# Antibody variants against a phosphatase-like domain

The target was a protein from Gammaproteobacteria annotated as a beta-lactamase hydrolase-like protein with a phosphatase-like domain, and the sequence used may cover only one domain. The binder was an antibody Fv, made of heavy and light variable domains.

Target sequence: MPDSTQDNTQDNLRYIKLTDTVAASPQITADDMSAVAAAGYKIVINNRPDGEAMGQPTSEELRQAAEAAGLEYHYYPLNAFNYPGDDLSAMAALFDDPRGVFAFCRSGTRSSNLWISSRSGDAQGQARQHAQQLGFDVSMSMA

Starting design: VH: QVQLQESGPGLVKPSETLSLTCTVSGFSVSSSLWHWVRQAPGKGLEWLGVIDSKGKTAYNTPFTSRLTISVDTSKNQFSLKLSSVTAADTAVYYCAREIDDGGYHWGQGTLVTVSS VL: EIVLTQSPDFQSVTPKEKVTITCRASQSVDDELHWYQQKPDQSPKLLIKHASELESGIPSRFSGSGSGTDFTLTINSLEAEDAATYYCQQGLLLPFTFGQGTKLEIK

The two are predicted to dock like this:
Amino acid sequence: MPDSTQDNTQDNLRYIKLTDTVAASPQITADDMSAVAAAGYKIVINNRPDGEAMGQPTSEELRQAAEAAGLEYHYYPLNAFNYPGDDLSAMAALFDDPRGVFAFCRSGTRSSNLWISSRSGDAQGQARQHAQQLGFDVSMSMA
Amino acid sequence: QVQLQESGPGLVKPSETLSLTCTVSGFSVSSSLWHWVRQAPGKGLEWLGVIDSKGKTAYNTPFTSRLTISVDTSKNQFSLKLSSVTAADTAVYYCAREIDDGGYHWGQGTLVTVSS
Amino acid sequence: EIVLTQSPDFQSVTPKEKVTITCRASQSVDDELHWYQQKPDQSPKLLIKHASELESGIPSRFSGSGSGTDFTLTINSLEAEDAATYYCQQGLLLPFTFGQGTKLEIK
């Protein structure tokens, strides 16, 4: 997770707002879902493949917690081999949703790059510059 | 405990195909990404490529025309073929499991010498 | 492709001393930087993952730090068994790449 001046904290939840409606975050827990909802987001995207770390919450555990908190949950696992995944257009549609998207992975880097890659035209370059200024590594969106 | 064991001929003639198999025990080949890495004698490590359980591959650029990586889930094995070898392909060849939390767990390595 | 440059290439060290090895990436690899130890005639062994996370079973005298382009492996109190070649590896972008290695010998 980059250390930036726009670091946001809600009930010990750390995240960075990429836009007014899109956030990127390191790994969260099932208990964090109520804080995600309280922060005003309605859609959660999990970009971390199950089983990356010992003790990592599974996607199914997180899905159940998100739905219990009234959040829409999407599992879209990313790694260096599959980036940017199989359905970038579906992710773009989620990131464009005005209800607000909270995306996470291990550190937030994969999620922020996915957001960048989902932008089109001049907006992609602008998104990349913005994420870089917030302290994210943007290399995945350039490959 | 997961174990990776490379097998295949230790001597290959120039212009022929180097063929190796990695036998996986203690873990399903269907549940990870599997890599080949080589190390020329006295030299550093060179990544060759990766395969998933469905057979999708990615190869390091210099090897794209010569390298084939394959998986056989029924035998819990994955394999490497490198065609048109030269002396420059002499190396210890390692198979490796990509650990879910980053990095590699490595096989024992097998030396393949390319010589007439 | 991302080039990783280690420093030094070679170091002769005394037991109990602190040893520092660096790895510089040609572009940011975020924290996707891993360290391996390789002893003669053995396969590499994972020491540190994601720049600073100690692998299970590895002695606490090993530590890692850094992010972006500049990374460091530290051995706080060198033991004779630590004589080996050390490699960094980036796992952010394919092709994955390795540093050229740093050989440590005991004086």

The target site combined the loop residues E52, N79, A80, F81, R106, S107, D137 and A143 with the helical residues T109, R110, S139 and M140, offering hydrophobic surface and charges of both signs. Numbering runs sequentially along each chain, without an antibody numbering scheme.

All structures and effects on binding described here came from a structure prediction model, and none was measured in a laboratory. Each variant was made from, and compared with, the best design so far, called the template.

## 1. Light L92→I

Light L92, in CDR-L3, rested against target M140. Exchanging it for isoleucine had a negative predicted effect. The new residue still met M140, but light L93 lost contact with target A143, and heavy L33 with target F81. Isoleucine branches closer to the backbone than leucine, which may have disturbed the fit of the loop.

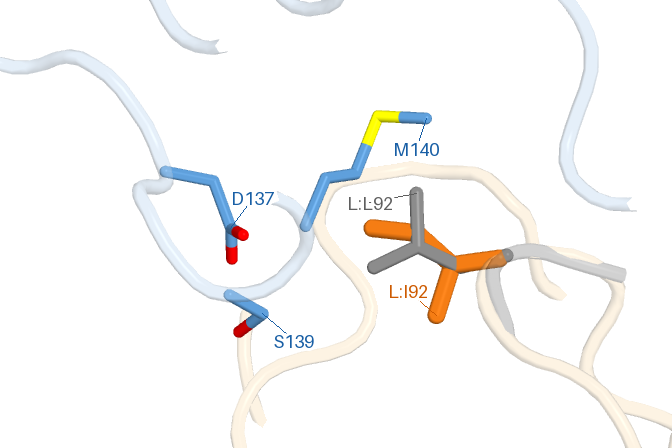
Light L92→I near target D137, S139 and M140, with the old side chain in gray, the new one in orange and target residues in blue. Here and below, any dashes link polar atoms that lie close in one sampled model; the text counts only contacts that most of the models share.

## 2. Heavy A58→K

Heavy A58, in CDR-H2, was among the residues surrounding target F81. With lysine here the predicted effect was positive, and this variant became the template. Heavy K58 kept the packing and added a hydrogen bond to the F81 backbone. Lysine probably suited the spot because its long hydrocarbon stem can lie against a ring while its amino group reaches a carbonyl.

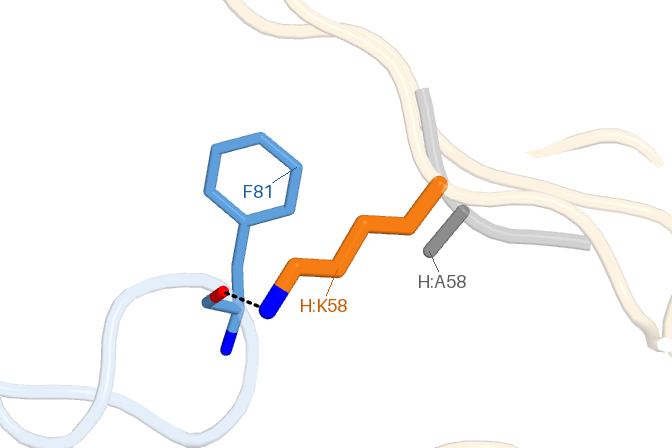
Heavy A58→K beside target F81.

## 3. Heavy K58→N

Asparagine replaced the lysine that both touched target F81 and bonded to its backbone. The predicted effect was negative, so heavy K58 stayed. Asparagine maintained contact with F81 but made no hydrogen bond. Although an amide can donate one, this side chain was probably too short to reach.

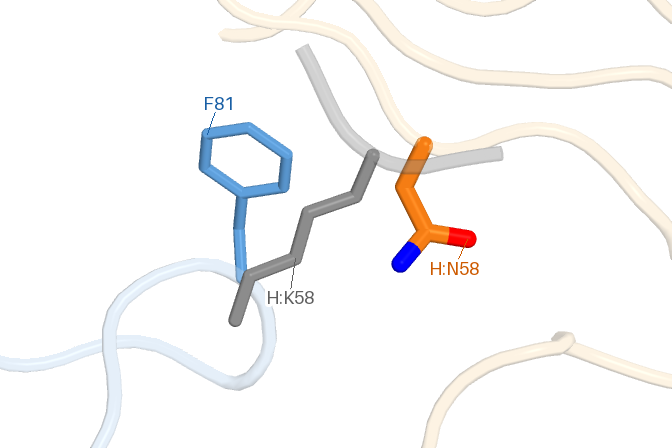
Heavy K58→N beside target F81.

## 4. Light L92→I

The leucine against target M140 was again changed to isoleucine, now in the template carrying heavy K58. Once more the predicted effect was negative. The M140 contact survived, and light L93 again separated from target A143. Seeing this in both backgrounds suggested that side-chain shape mattered here, even at equal size.

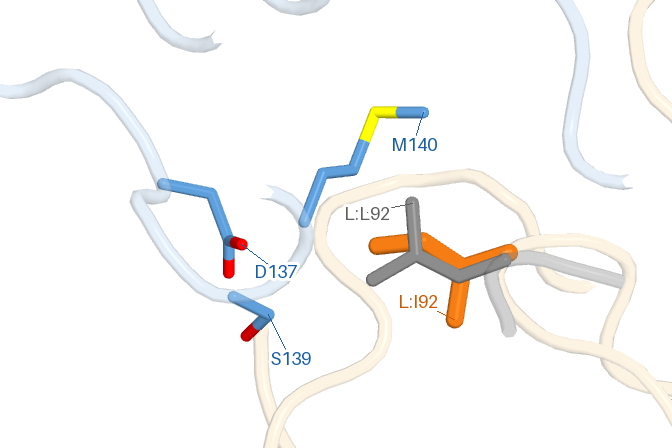
Light L92→I with target D137, S139 and M140.

## 5. Heavy D100→G

In CDR-H3, heavy D100 lay against target G51 and E52. Removing its side chain gave a positive predicted effect, and glycine was carried forward. Heavy G100 only grazed those target residues, so added contact could not explain the gain. Plausibly it helped to take a negative charge away from E52, or to let the loop use the wider range of backbone angles open to glycine.

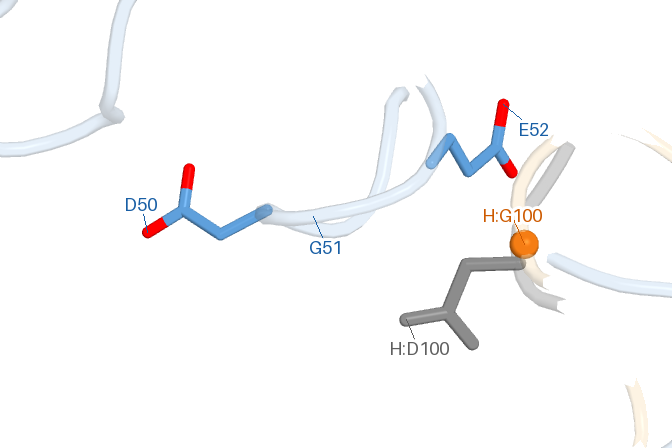
Heavy D100→G near target D50, G51 and E52.

## 6. Light S28→Y

Light S28, in CDR-L1, formed a hydrogen bond with target D137 and, through its own backbone, with target S139. The predicted effect of tyrosine was strongly negative. Its ring leaned on D137, but those bonds disappeared. Light D30 also lost its contacts with D137, while gaining a bond to target S107. The bulky ring likely displaced a closely fitted polar loop.

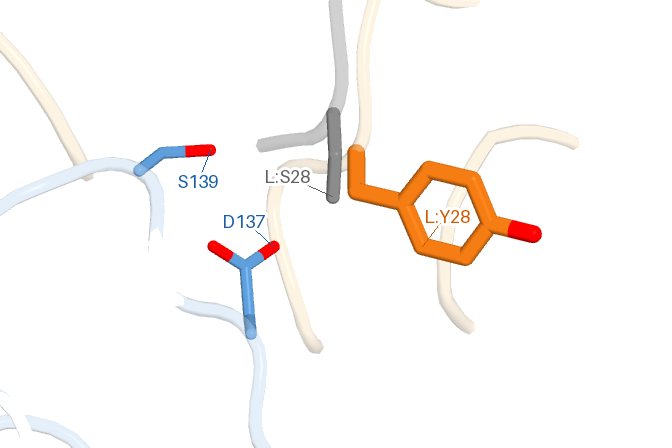
Light S28→Y with target D137 and S139.

## 7. Heavy D101→N

Heavy D101, in CDR-H3, shared a backbone-to-backbone hydrogen bond with target E52 and touched target A53. Changing the acid to an amide had an essentially neutral predicted effect, and the template was kept. Heavy N101 lay against E52 without the earlier contacts, and light D30 lost its backbone bond to target D137. In this template, the charge at heavy 101 seemed to offer little net benefit.

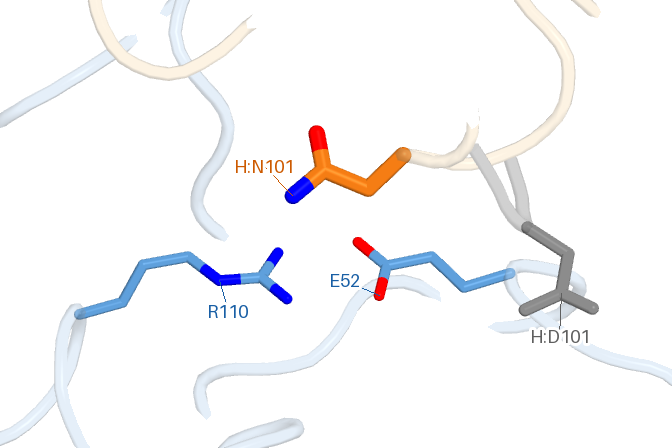
Heavy D101→N near target E52 and R110, with the old binder superimposed on the new pose.

## 8. Heavy K56→R

Heavy K56, in CDR-H2, flanked target F81. For arginine the predicted effect was about neutral, and lysine remained. Heavy R56 made the same kind of contact with F81. Both residues are long and positively charged, and the broader tip of arginine apparently found nothing further to do.

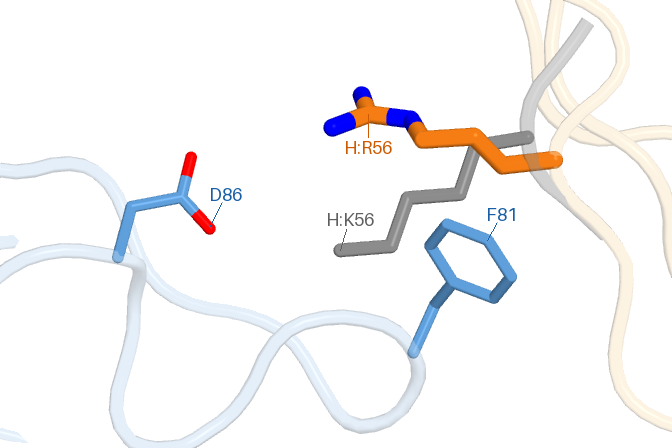
Heavy K56→R with target F81 and D86.

## 9. Heavy G100→S

Serine added a small polar side chain where heavy G100 had only brushed target G51 and E52. This mutation had a negative predicted effect, even though heavy S100 formed a hydrogen bond to the G51 backbone and light L93 gained contact with target S139. The contacts did not explain the result. Losing glycine's conformational freedom may have cost more than the bond returned.

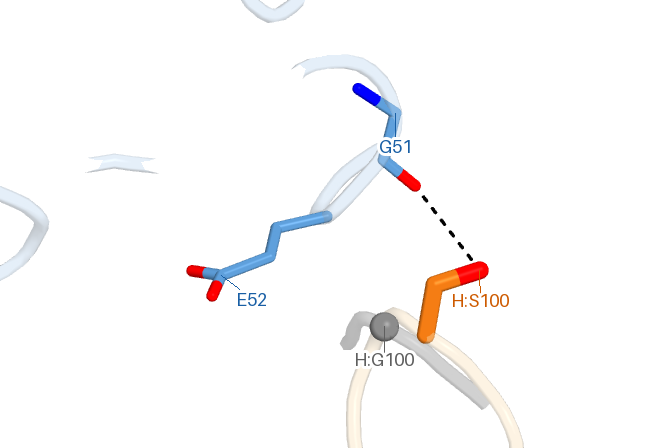
Heavy G100→S beside target G51 and E52.

## 10. Light D30→Y

Light D30, in CDR-L1, hydrogen-bonded to target T109. It also touched target D137 and bonded to it through the backbone, despite their like charges. Tyrosine produced a strongly negative predicted effect.

Light Y30 kept the backbone bond, lay against target S107, T109 and D137, and bonded to the backbone of target M1. However, the T109 hydrogen bond was gone, and light L93 lost contact with target M140. Broader packing and relief of charge repulsion apparently could not replace a small, well-placed acceptor.

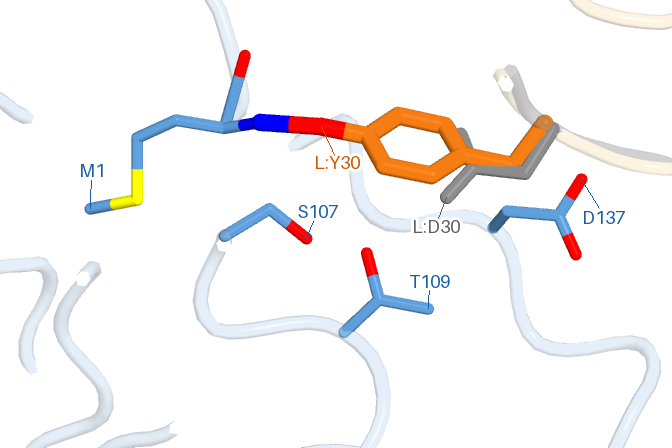
Light D30→Y among target M1, S107, T109 and D137.

## 11. Heavy D101→F

Phenylalanine took the place of the aspartate that touched target A53 and shared a backbone bond with target E52. The predicted effect was negative. The ring instead met target N79, A80 and R110, while light D30 gained packing with target T109 and light E53 formed a salt bridge with target R106. Since asparagine had lost the old contacts without penalty, the likelier cost was fitting a large nonpolar ring into partly charged surroundings.

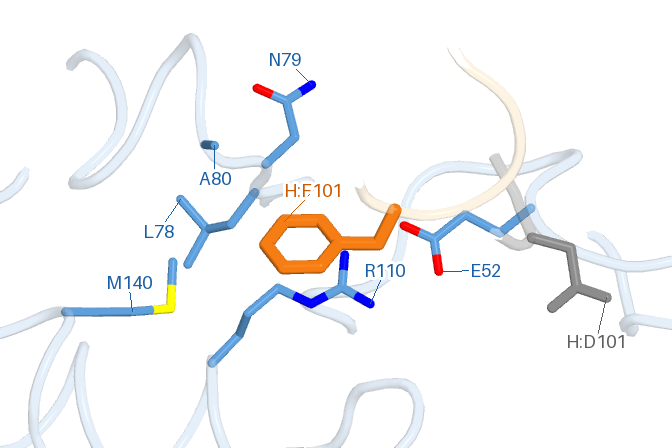
Heavy D101→F near target E52, N79, A80 and R110, with the old binder superimposed on the new pose.

## 12. Heavy L33→P

Heavy L33, in CDR-H1, supplied hydrophobic contact with target F81. With proline, the predicted effect was strongly negative. Heavy P33 left F81 and scarcely reached target N79. Heavy D101 also lost target A53 and came close to the like charge of target E52. Proline is shorter than leucine and restricts the backbone, so it may have both removed support for the ring and distorted the neighboring loops.

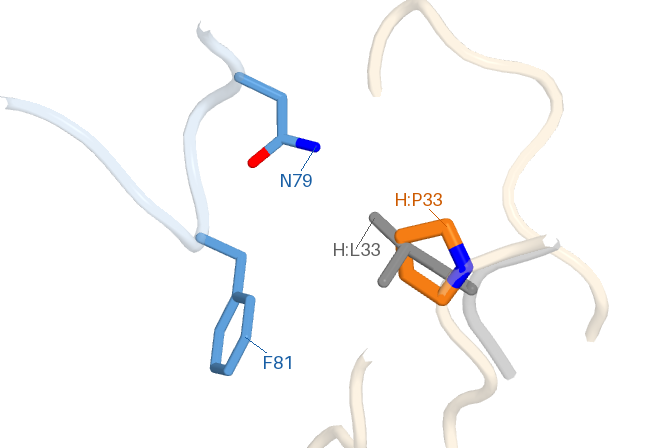
Heavy L33→P with target N79 and F81.

## 13. Heavy G100→F

Heavy G100, in faint contact with target G51 and E52, was changed to phenylalanine. The predicted effect was large and negative. The ring lay against E52, a poor partner for a hydrophobic group. With aspartate and serine also inferior to glycine, this position seemed to need minimal bulk or a backbone shape that side chains hinder.

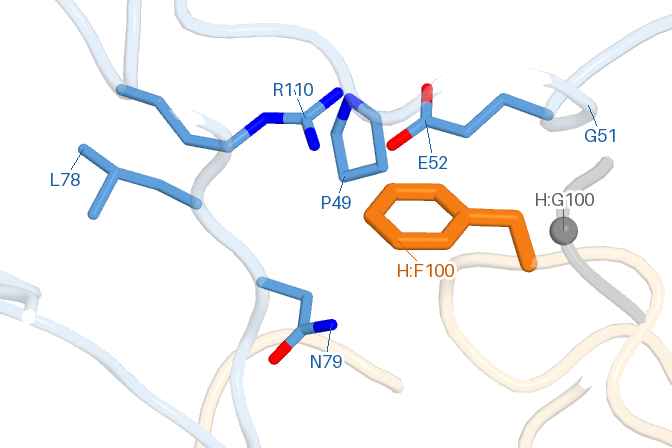
Heavy G100→F near target P49, G51, E52, L78, N79 and R110.

## 14. Light E32→R

Light E32, in CDR-L1, formed a salt bridge with target R106. Reversing its charge had a roughly neutral predicted effect, leaving the template unchanged. Light R32 sat near the like charges of target R106 and R110, but heavy D101 now formed a salt bridge with R106. In doing so, D101 gave up target A53 and its backbone bond to target E52, and lay near the E52 charge. The replacement bridge may have offset these costs.

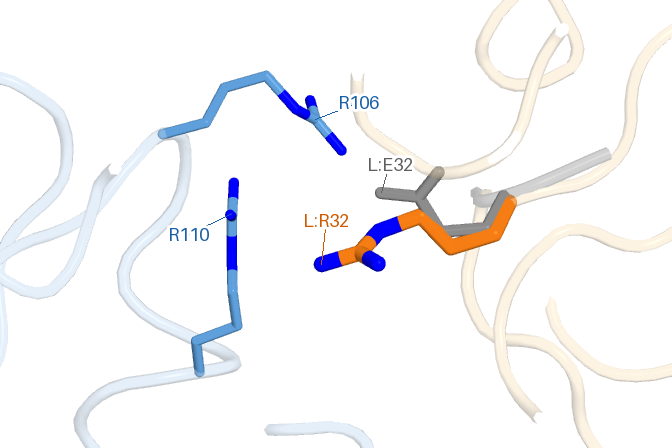
Light E32→R with target R106 and R110.

## 15. Light E32→V

The same glutamate, paired with target R106, was next replaced by valine. Here the predicted effect was positive, and the variant became the template. Light V32 hardly contacted R106, while heavy D101 formed salt bridges with both target R106 and R110. D101 again lost its earlier contacts and lay near the charge of target E52.

Removing the glutamate seemed to let heavy D101 engage this basic patch. Valine probably did better than arginine because it allowed the exchange without adding a repelling positive charge.

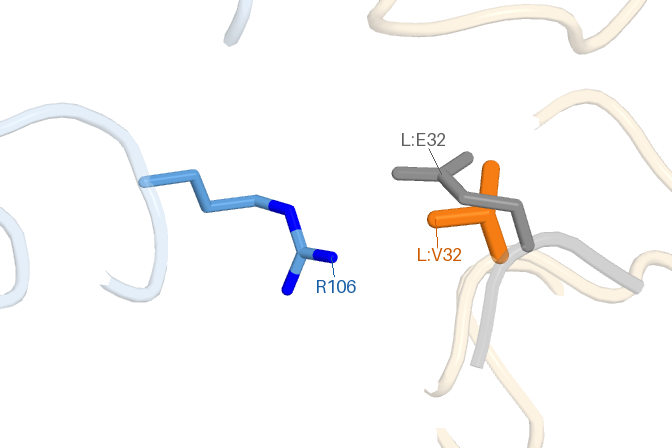
Light E32→V beside target R106.

## 16. Light D30→S

In the new template, light D30 touched target T109 and D137, bonding to the first by its side chain and to the second by its backbone. Shortening it to serine gave a negative predicted effect. The D137 contacts persisted and light L93 regained target A143, but contact with T109 vanished. Serine and tyrosine both lost the T109 hydrogen bond, which pointed to that bond as aspartate's likely contribution.

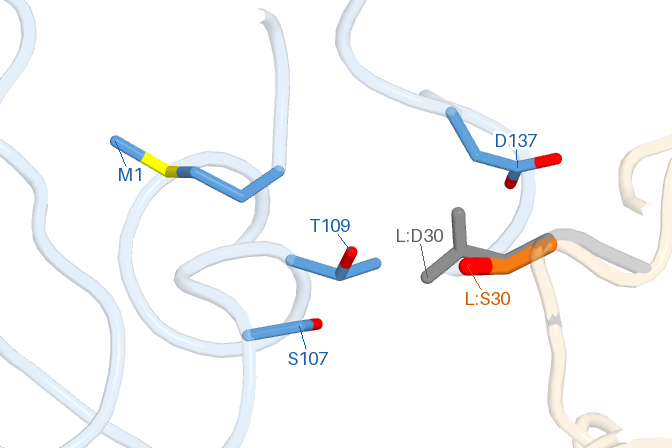
Light D30→S with target M1, S107, T109 and D137.

## 17. Heavy V50→L

Heavy V50, in CDR-H2, sat against target F81. The predicted effect of leucine was negative. Heavy L50 still touched the ring, but heavy K58 lost its bond to the F81 backbone. Farther away, light S28 lost its backbone bond to target S139, and light D30 its packing with target T109. The extra bulk may have shifted how the whole antibody sat on the target.

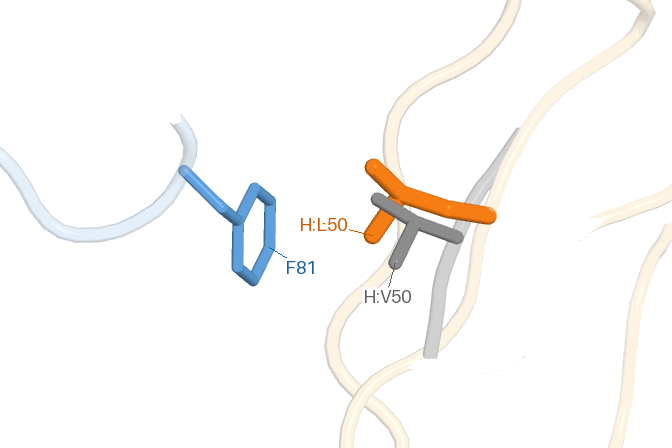
Heavy V50→L beside target F81.

## The final design

The best design carried heavy A58→K + heavy D100→G + light E32→V. Relative to the start, their combined predicted effect was strongly positive, and the interface was modelled with confidence.

Final sequence: VH: QVQLQESGPGLVKPSETLSLTCTVSGFSVSSSLWHWVRQAPGKGLEWLGVIDSKGKTKYNTPFTSRLTISVDTSKNQFSLKLSSVTAADTAVYYCAREIGDGGYHWGQGTLVTVSS VL: EIVLTQSPDFQSVTPKEKVTITCRASQSVDDVLHWYQQKPDQSPKLLIKHASELESGIPSRFSGSGSGTDFTLTINSLEAEDAATYYCQQGLLLPFTFGQGTKLEIK

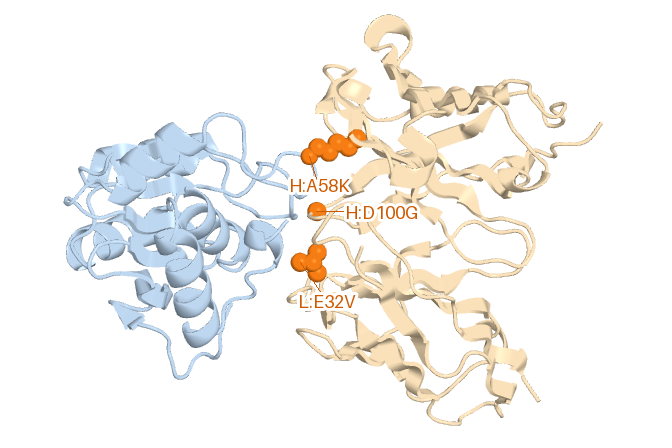
The whole final complex, with the target in pale blue, the binder in pale orange and side chains that differ from the start as orange spheres.

## What this target wants from a binder

The predictions favored a closely fitted enclosure for target F81, built from heavy L33, V50, D52, K56 and K58 together with light L94. Leucine suited heavy 33, the compact valine suited heavy 50, and heavy 58 benefited from a long hydrogen-bond donor. Heavy 56 accepted lysine or arginine. Hydrophobic contact continued through light L94 and F96 at target A80, and light L92 and L93 at target M140.

At the polar part of the site, the predictions favored a small serine at light 28 for target D137 and S139, and an aspartate at light 30 for target T109. Acids at light 31 and heavy 101 met target R106, with the latter also reaching target R110. This arrangement did best with a small, uncharged valine at light 32, while glycine was the preferred residue at heavy 100.

The changes to avoid, according to the predictions, were above all aromatic rings at light 28, light 30 or heavy 100, and proline at heavy 33. Phenylalanine at heavy 101 was also disfavored, as were the seemingly conservative leucine at heavy 50 and isoleucine at light 92.